# Minibinder replacements against stress-induced-phosphoprotein 1

The binder covers a broad, mostly helical surface of stress-induced-phosphoprotein 1, where hydrophobic patches lie among charged side chains, and pairs with a short strand near the end of the target chain.

Target sequence: MRAYVDPAKSLEEKELGNACFKEGKFPDAVKHYDEAIKRNPDDAKIYSNRAACYQKLLEFSLALKDCEEAIKLDPTFVKAHVRKGHALLAMKDTIRAGTAFEKALELDPQSVDARTGLQRCMRQDDPEARRKAALHDPEVQAILRDPTMQLILQQMQTHPEALRDHLQNPAIATKIQKLIECGFISLR

Starting binder: MSKSERLEKEAKKLFREFLGKHSHKLNKYIDLLEEGKFKEVKKEVDKDVLKEFSKQLNSKELLELFRFRIIVFAMKVKDINNGEKKIEIIV

Structure prediction before any mutation:
Amino acid sequence: MRAYVDPAKSLEEKELGNACFKEGKFPDAVKHYDEAIKRNPDDAKIYSNRAACYQKLLEFSLALKDCEEAIKLDPTFVKAHVRKGHALLAMKDTIRAGTAFEKALELDPQSVDARTGLQRCMRQDDPEARRKAALHDPEVQAILRDPTMQLILQQMQTHPEALRDHLQNPAIATKIQKLIECGFISLR
Amino acid sequence: MSKSERLEKEAKKLFREFLGKHSHKLNKYIDLLEEGKFKEVKKEVDKDVLKEFSKQLNSKELLELFRFRIIVFAMKVKDINNGEKKIEIIV
Repeated sequence: MRAYVDPAKSLEEKELGNACFKEGKFPDAVKHYDEAIKRNPDDAKIYSNRAACYQKLLEFSLALKDCEEAIKLDPTFVKAHVRKGHALLAMKDTIRAGTAFEKALELDPQSVDARTGLQRCMRQDDPEARRKAALHDPEVQAILRDPTMQLILQQMQTHPEALRDHLQNPAIATKIQKLIECGFISLR
Repeated sequence: MSKSERLEKEAKKLFREFLGKHSHKLNKYIDLLEEGKFKEVKKEVDKDVLKEFSKQLNSKELLELFRFRIIVFAMKVKDINNGEKKIEIIV
């Protein structure tokens, strides 16, 4: 392995792989990243780039393996944790995906991709179908007819910042959550 | 029904119970998220749910799903409070 180490050749192949990736030639990009890794096996970014190719090729297990190698080489590599989360989510492993996105957020709390990824782990069914089914639920009917809840909903339509204060009341918080679960409230 | 689906259903149930008993704790999670203190949010949520729901938290996976739901909810409330996201209400 070390007898093949050539950082200059590695950089050259990495750049060729990047060019192929930009053109959508993902198998060719993988070939170049394979050579780049051979020439510099300790560069976490090359593994992360190859993982991106594998994601485009729908090879999520291979993408995951490369993300894990990138993380082993650089545990603070935020992008590798984010890519790991996306690969796991594509494989429907919601729990491990959420853990990867949380790690990315610990390293970079401003990561939009990590935040969005964690939210996708908690994604619900089609809200229109949920609303349709929920109209027959007596609990939902009681909430929607409750004059106090009607005033709260009216207020939040024009003053959405009031939500935080209303959530301080557990009775109101549970009703708001029920309406969210049923698709009558969406926190966009 | 898969193990994953059962865990997600139980986590939803626990989250409703959390809001019914402990929704006032959301403010400290929101404040920590606003300050960019994600490590601290995670620790505070874990501490609170382990204290209040220990008998119901029978696996590491259930704890993780429960925490994800609380944190995601707090994030959305924070974004709405800051004017970065909107509430859509359909009645």

All structures and binding changes here are computed predictions, not experimental observations. The binder has 91 residues, and every higher-numbered residue mentioned belongs to the target. Each candidate is built on and compared with the parent sequence, meaning the best design so far.

## Helix 4 and the terminal strand

The first candidate carries F68L. In the binder's fourth helix, Phe68 rests against target Ile95, Gly98, Glu102, Leu118 and Met122. The predicted binding call is a loss. Leu68 keeps Gly98, Leu118 and Met122 but no longer reaches Ile95 or Glu102. Although new contacts appear elsewhere, leucine probably covers this patch less well than a flat ring.

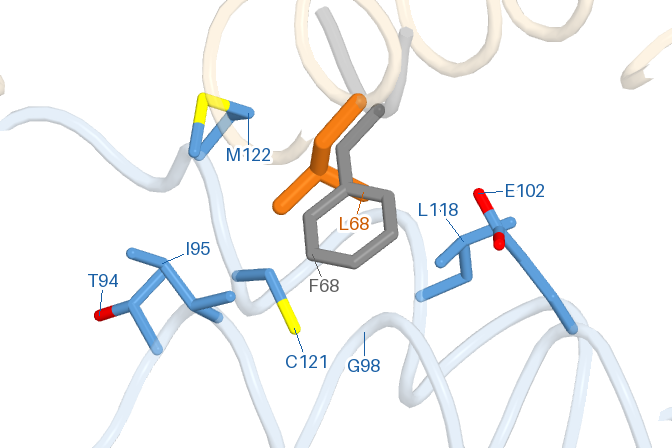
F68L near target Ile95, Gly98, Glu102, Leu118 and Met122, with the old side chain gray, the new one orange and target residues blue. Only one of the repeated predictions is pictured each time, with dashes for its possible hydrogen bonds; the text goes by what most predictions agree on, which may be fewer bonds.

The next candidate pairs L65F with F68T. Binder Leu65 touches Ile95, one helical turn from Phe68 and its patch. The modelled effect on binding is negative. Phe65 adds Met122, while Thr68 hydrogen-bonds to Glu102 but gives up Ile95 and Gly98. A ring at 65 may not make up for one missing at 68, though the two replacements cannot be separated.

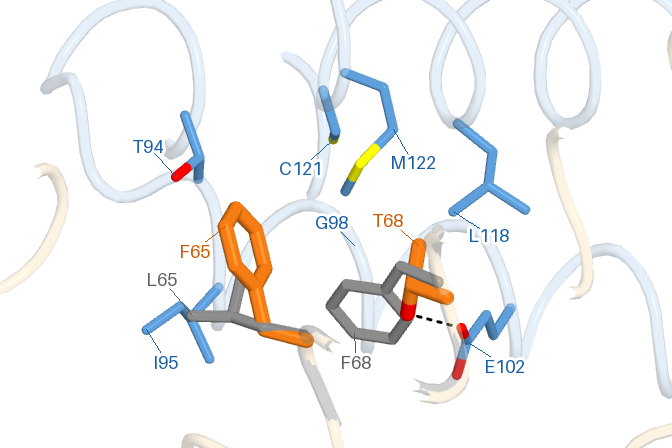
L65F and F68T beside target Ile95, Gly98, Glu102, Leu118 and Met122.

R67H and E88A come together. Arg67, in helix 4, forms a salt bridge with target Glu102; Glu88, in the binder's strand, forms one with Arg188 and a backbone hydrogen bond with Ser186. Once both are introduced, the predicted interaction weakens. His67 hydrogen-bonds to Glu102 and Ala88 keeps the backbone pairing, but both salt bridges disappear. Either loss could be responsible.

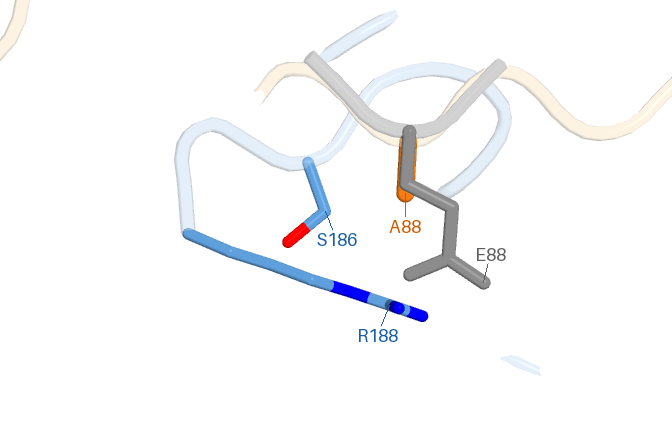
E88A opposite target Ser186 and Arg188.

## Helices 1 and 3

L19R replaces a helix 1 leucine that lies against target Gln177. With it in place, predicted binding falls sharply. Arg19 touches Gln177 and Ile180, while binder Phe15 loses its contact with Gln177. These shifts hardly explain so large a drop; one possibility is the cost of partly burying a charge with no salt-bridge partner.

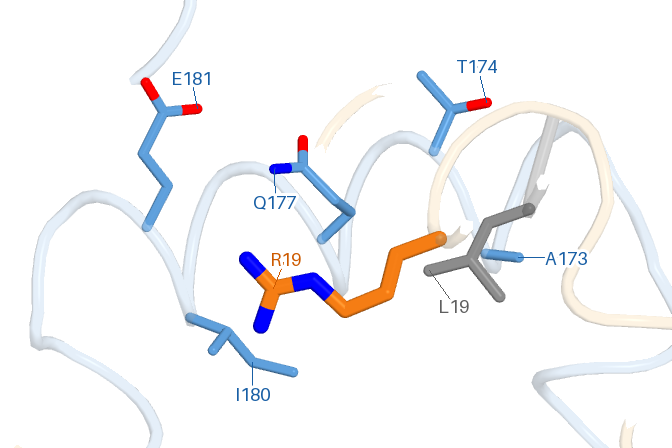
L19R near target Ala173, Thr174, Gln177, Ile180 and Glu181.

In helix 3, Phe38 sits against target Glu102, Leu105 and Glu106. F38W in the binder is expected to weaken binding. Trp38 retains Leu105 and Glu106 but trades Glu102 for Pro109, suggesting that the larger ring settles in a shifted, less suitable position.

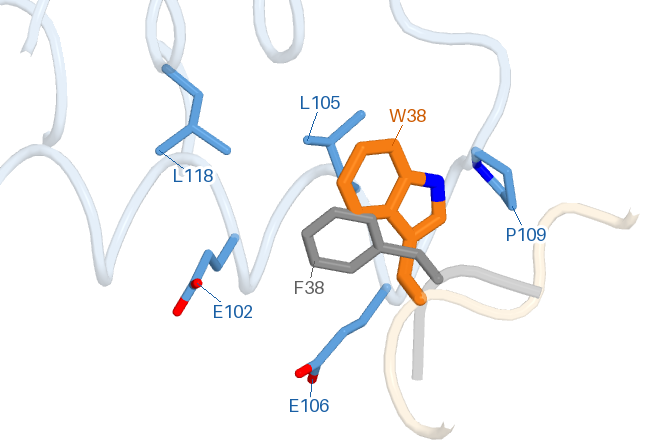
F38W with target Glu102, Leu105, Glu106, Pro109 and Leu118.

## Helix 2 and the face of helix 4

One candidate combines D31N and V72I. Asp31, in helix 2, makes a salt bridge to target Arg164, and Val72, in helix 4, contacts Leu118, Gln119 and Met122. In the modelled complex, this variant binds about as favorably as the parent sequence. Ile72 keeps the same neighbors, and Asn31 hydrogen-bonds to Arg164. Binder Glu34 picks up a salt bridge to that arginine, perhaps compensating for the lost charge.

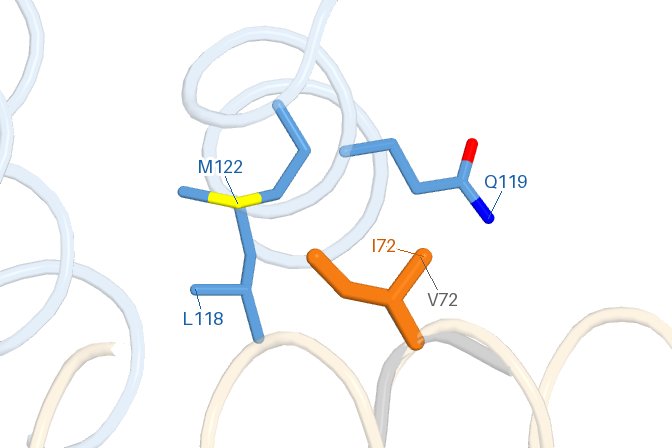
V72I against target Leu118, Gln119 and Met122.

R67Q and I71L both alter helix 4, where Arg67 pairs with target Glu102 and Ile71 only grazes Glu102 and Leu118. The computed call is a loss of binding. Leu71 now leans on Glu102, but Gln67 has no lasting target contact. Both candidates that remove Arg67 fare worse, which points to its salt bridge, although each carries a second replacement.

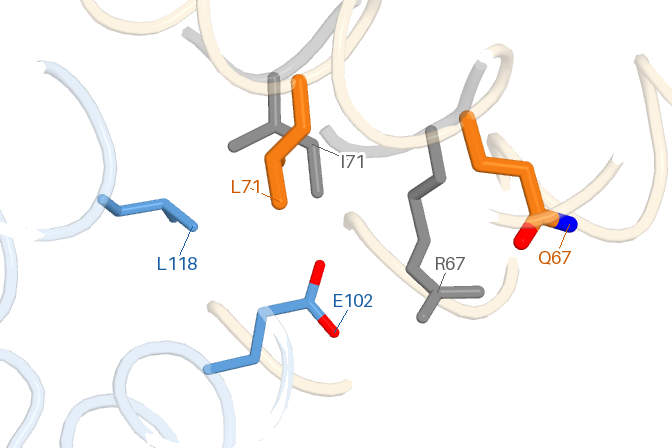
R67Q and I71L near target Glu102 and Leu118.

F68H returns to the phenylalanine spanning target Ile95, Gly98, Glu102, Leu118 and Met122. Its predicted effect on binding is positive, and this candidate becomes the parent sequence. His68 preserves those contacts and adds hydrogen bonds to the side chain and backbone of Thr99, though binder Glu61 and Glu64 ease off Ile95 and Lys39 off Glu106. Histidine plausibly succeeds by offering both the flat ring that leucine and threonine lack and polar atoms for Thr99.

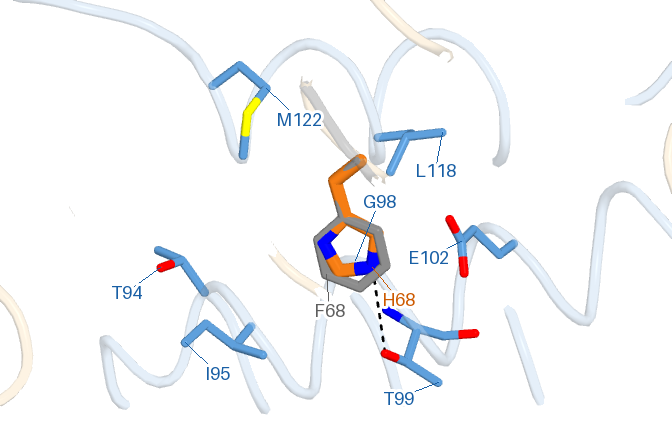
F68H among target Ile95, Gly98, Thr99, Glu102, Leu118 and Met122.

Farther along helix 4, D79E lengthens an aspartate that forms a salt bridge with target Arg115. Once it is introduced, the modelled interaction strengthens, so Glu79 joins His68 in the parent sequence. The salt bridge persists, a hydrogen bond to Gln119 appears, and binder Met75 gains contact with Leu118. The extra methylene probably lets one carboxylate serve both polar partners.

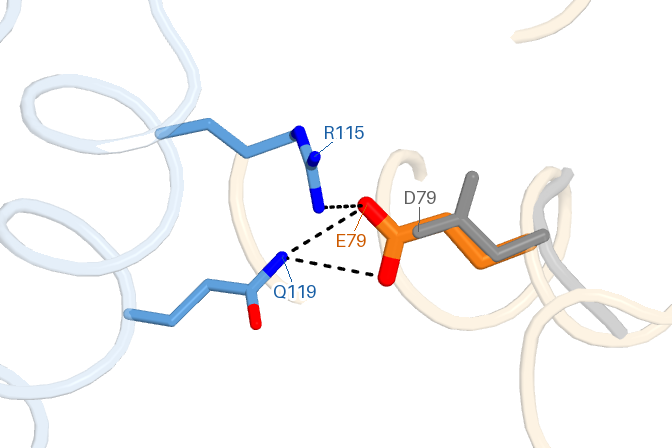
D79E beside target Arg115 and Gln119.

## Edges of the interface

E88R reverses the charge of a strand residue whose only steady target contact in the current parent sequence is its backbone hydrogen bond to Ser186. With it in place, predicted binding stays about level, and Glu88 is retained. Arg88 keeps that bond and lies against Arg188 despite their like charges. The backbone pairing seems to matter more here than the side chain.

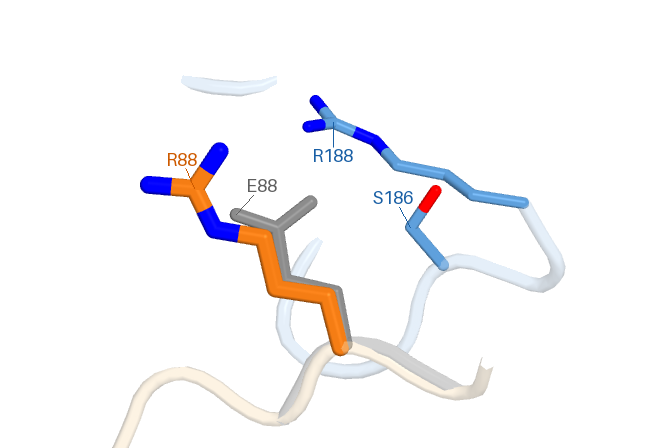
E88R opposite target Ser186 and Arg188.

Gly20, in helix 1, makes only glancing contact with target Pro170 and Thr174. G20F is predicted to leave binding essentially as is, and it is not carried forward. Phe20 settles against Thr174, but a ring beside this small polar residue may bury too little hydrophobic surface to help.

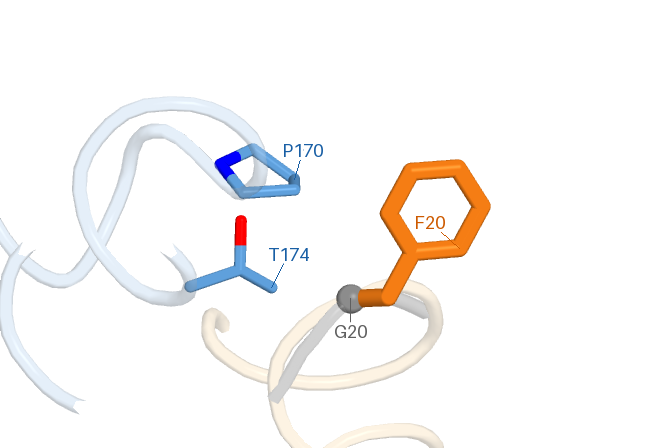
G20F near target Pro170 and Thr174.

## Around target Ile95 and Arg164

L65A and N81Q sit toward opposite ends of helix 4. Leu65 touches target Ile95, while Asn81 now only brushes Glu161 and Arg164. In the computed complex, the variant binds more favorably than the parent sequence, and both replacements are kept. Ala65 still contacts Ile95, Gln81 hydrogen-bonds to Arg164, and binder Asn27 gains a backbone hydrogen bond with that arginine. Glutamine's longer reach is a plausible cause, but neither replacement is tested alone.

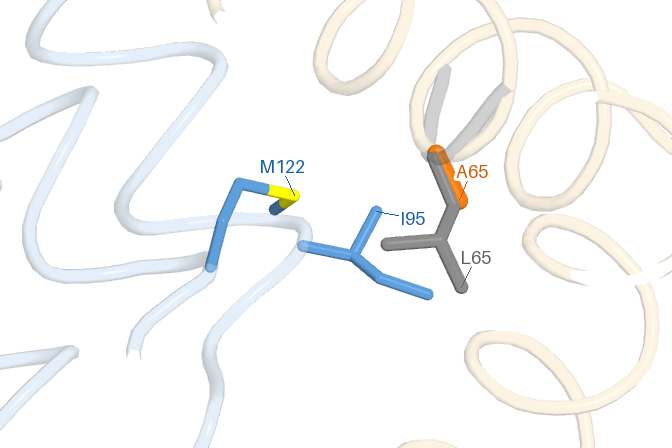
L65A near target Ile95 and Met122.

D31E extends the helix 2 aspartate paired with target Arg164. The predicted call is no clear change in binding, so Asp31 stays. Glu31 scarcely reaches Arg164 and Asn27 loses its backbone bond, but binder Glu34 takes over the salt bridge. As in the D31N candidate, this neighboring acid appears able to stand in.

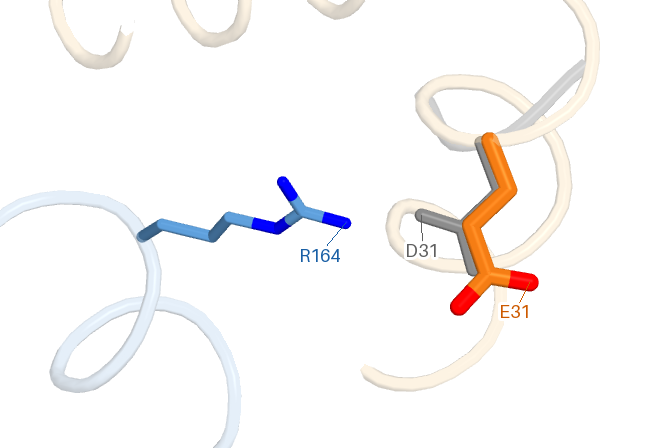
D31E with target Arg164.

## The ends of helix 4 and the following loop

E61R is combined with E79Y. Binder Glu61 makes only slight contact with Ile95, whereas Glu79 holds both Arg115 and Gln119. The modelled effect on binding is strongly negative. Arg61 meets Ile95 but also approaches the like-charged Arg96. Tyr79 hydrogen-bonds to Arg115 and lies against it, losing the salt bridge and the Gln119 bond. Repulsion at one end and lost charge pairing at the other may both contribute.

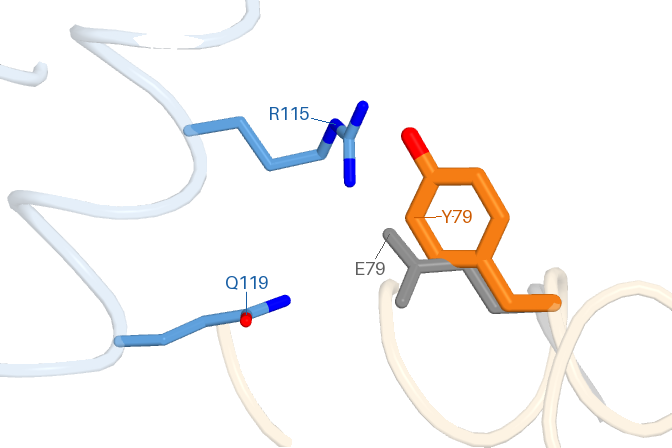
E79Y beside target Arg115 and Gln119.

K86Q changes a loop lysine whose backbone hydrogen-bonds to the backbone of target Arg188. Once it is introduced, the predicted interaction persists largely unaltered, and the parent sequence stands. Gln86 makes the same bond, as expected for a contact that does not involve the side chain.

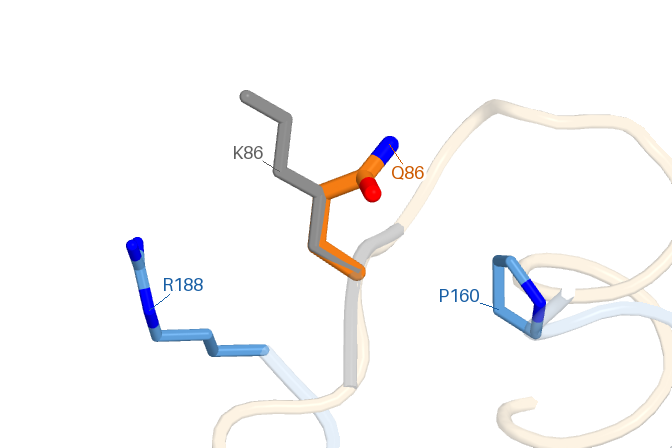
K86Q near target Pro160 and Arg188.

## What the target favors

The best design carries L65A, F68H, D79E and N81Q. Its predicted binding is far better than that of the starting binder, and its interface is modelled with confidence.

Final binder: MSKSERLEKEAKKLFREFLGKHSHKLNKYIDLLEEGKFKEVKKEVDKDVLKEFSKQLNSKELLEAFRHRIIVFAMKVKEIQNGEKKIEIIV

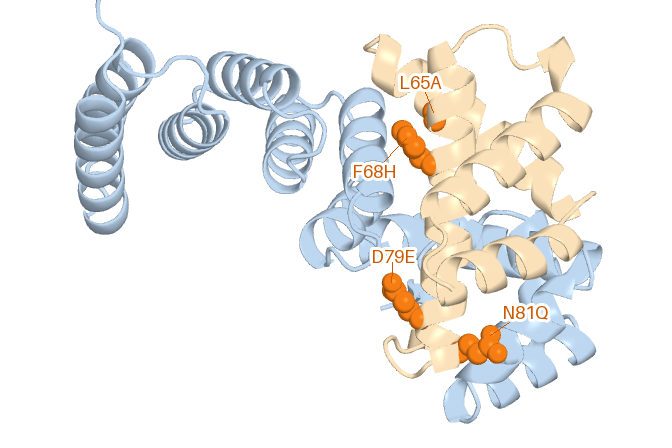
The whole final complex, with the target pale blue, the binder pale orange and side chains that differ from the start shown as orange spheres.

The predictions favor a hydrophobic interface with well-placed polar partners, much of it on binder helix 4. Position 68 does best with histidine, covering the Ile95–Leu118 patch while bonding to Thr99. Position 79 favors glutamate for Arg115 and Gln119, and Arg67 appears worth keeping opposite Glu102. Alanine at 65 and glutamine at 81 are favored as a pair, with target Arg164 engaged by Gln81, Asn27 and a helix 2 acid.

Leu19, Phe38 and a branched hydrophobic residue at 72 suit their target patches. Binder Ile87 and Ile89, never varied, contact the surface around Met156. Positions 86 and 88 bond through the backbone and tolerate some side-chain change, as does position 20 at the rim.

The predictions argue against leucine at 68, tryptophan at 38 and especially arginine at 19. They also disfavor the pairings of Phe65 with Thr68 and, strongly, Arg61 with Tyr79.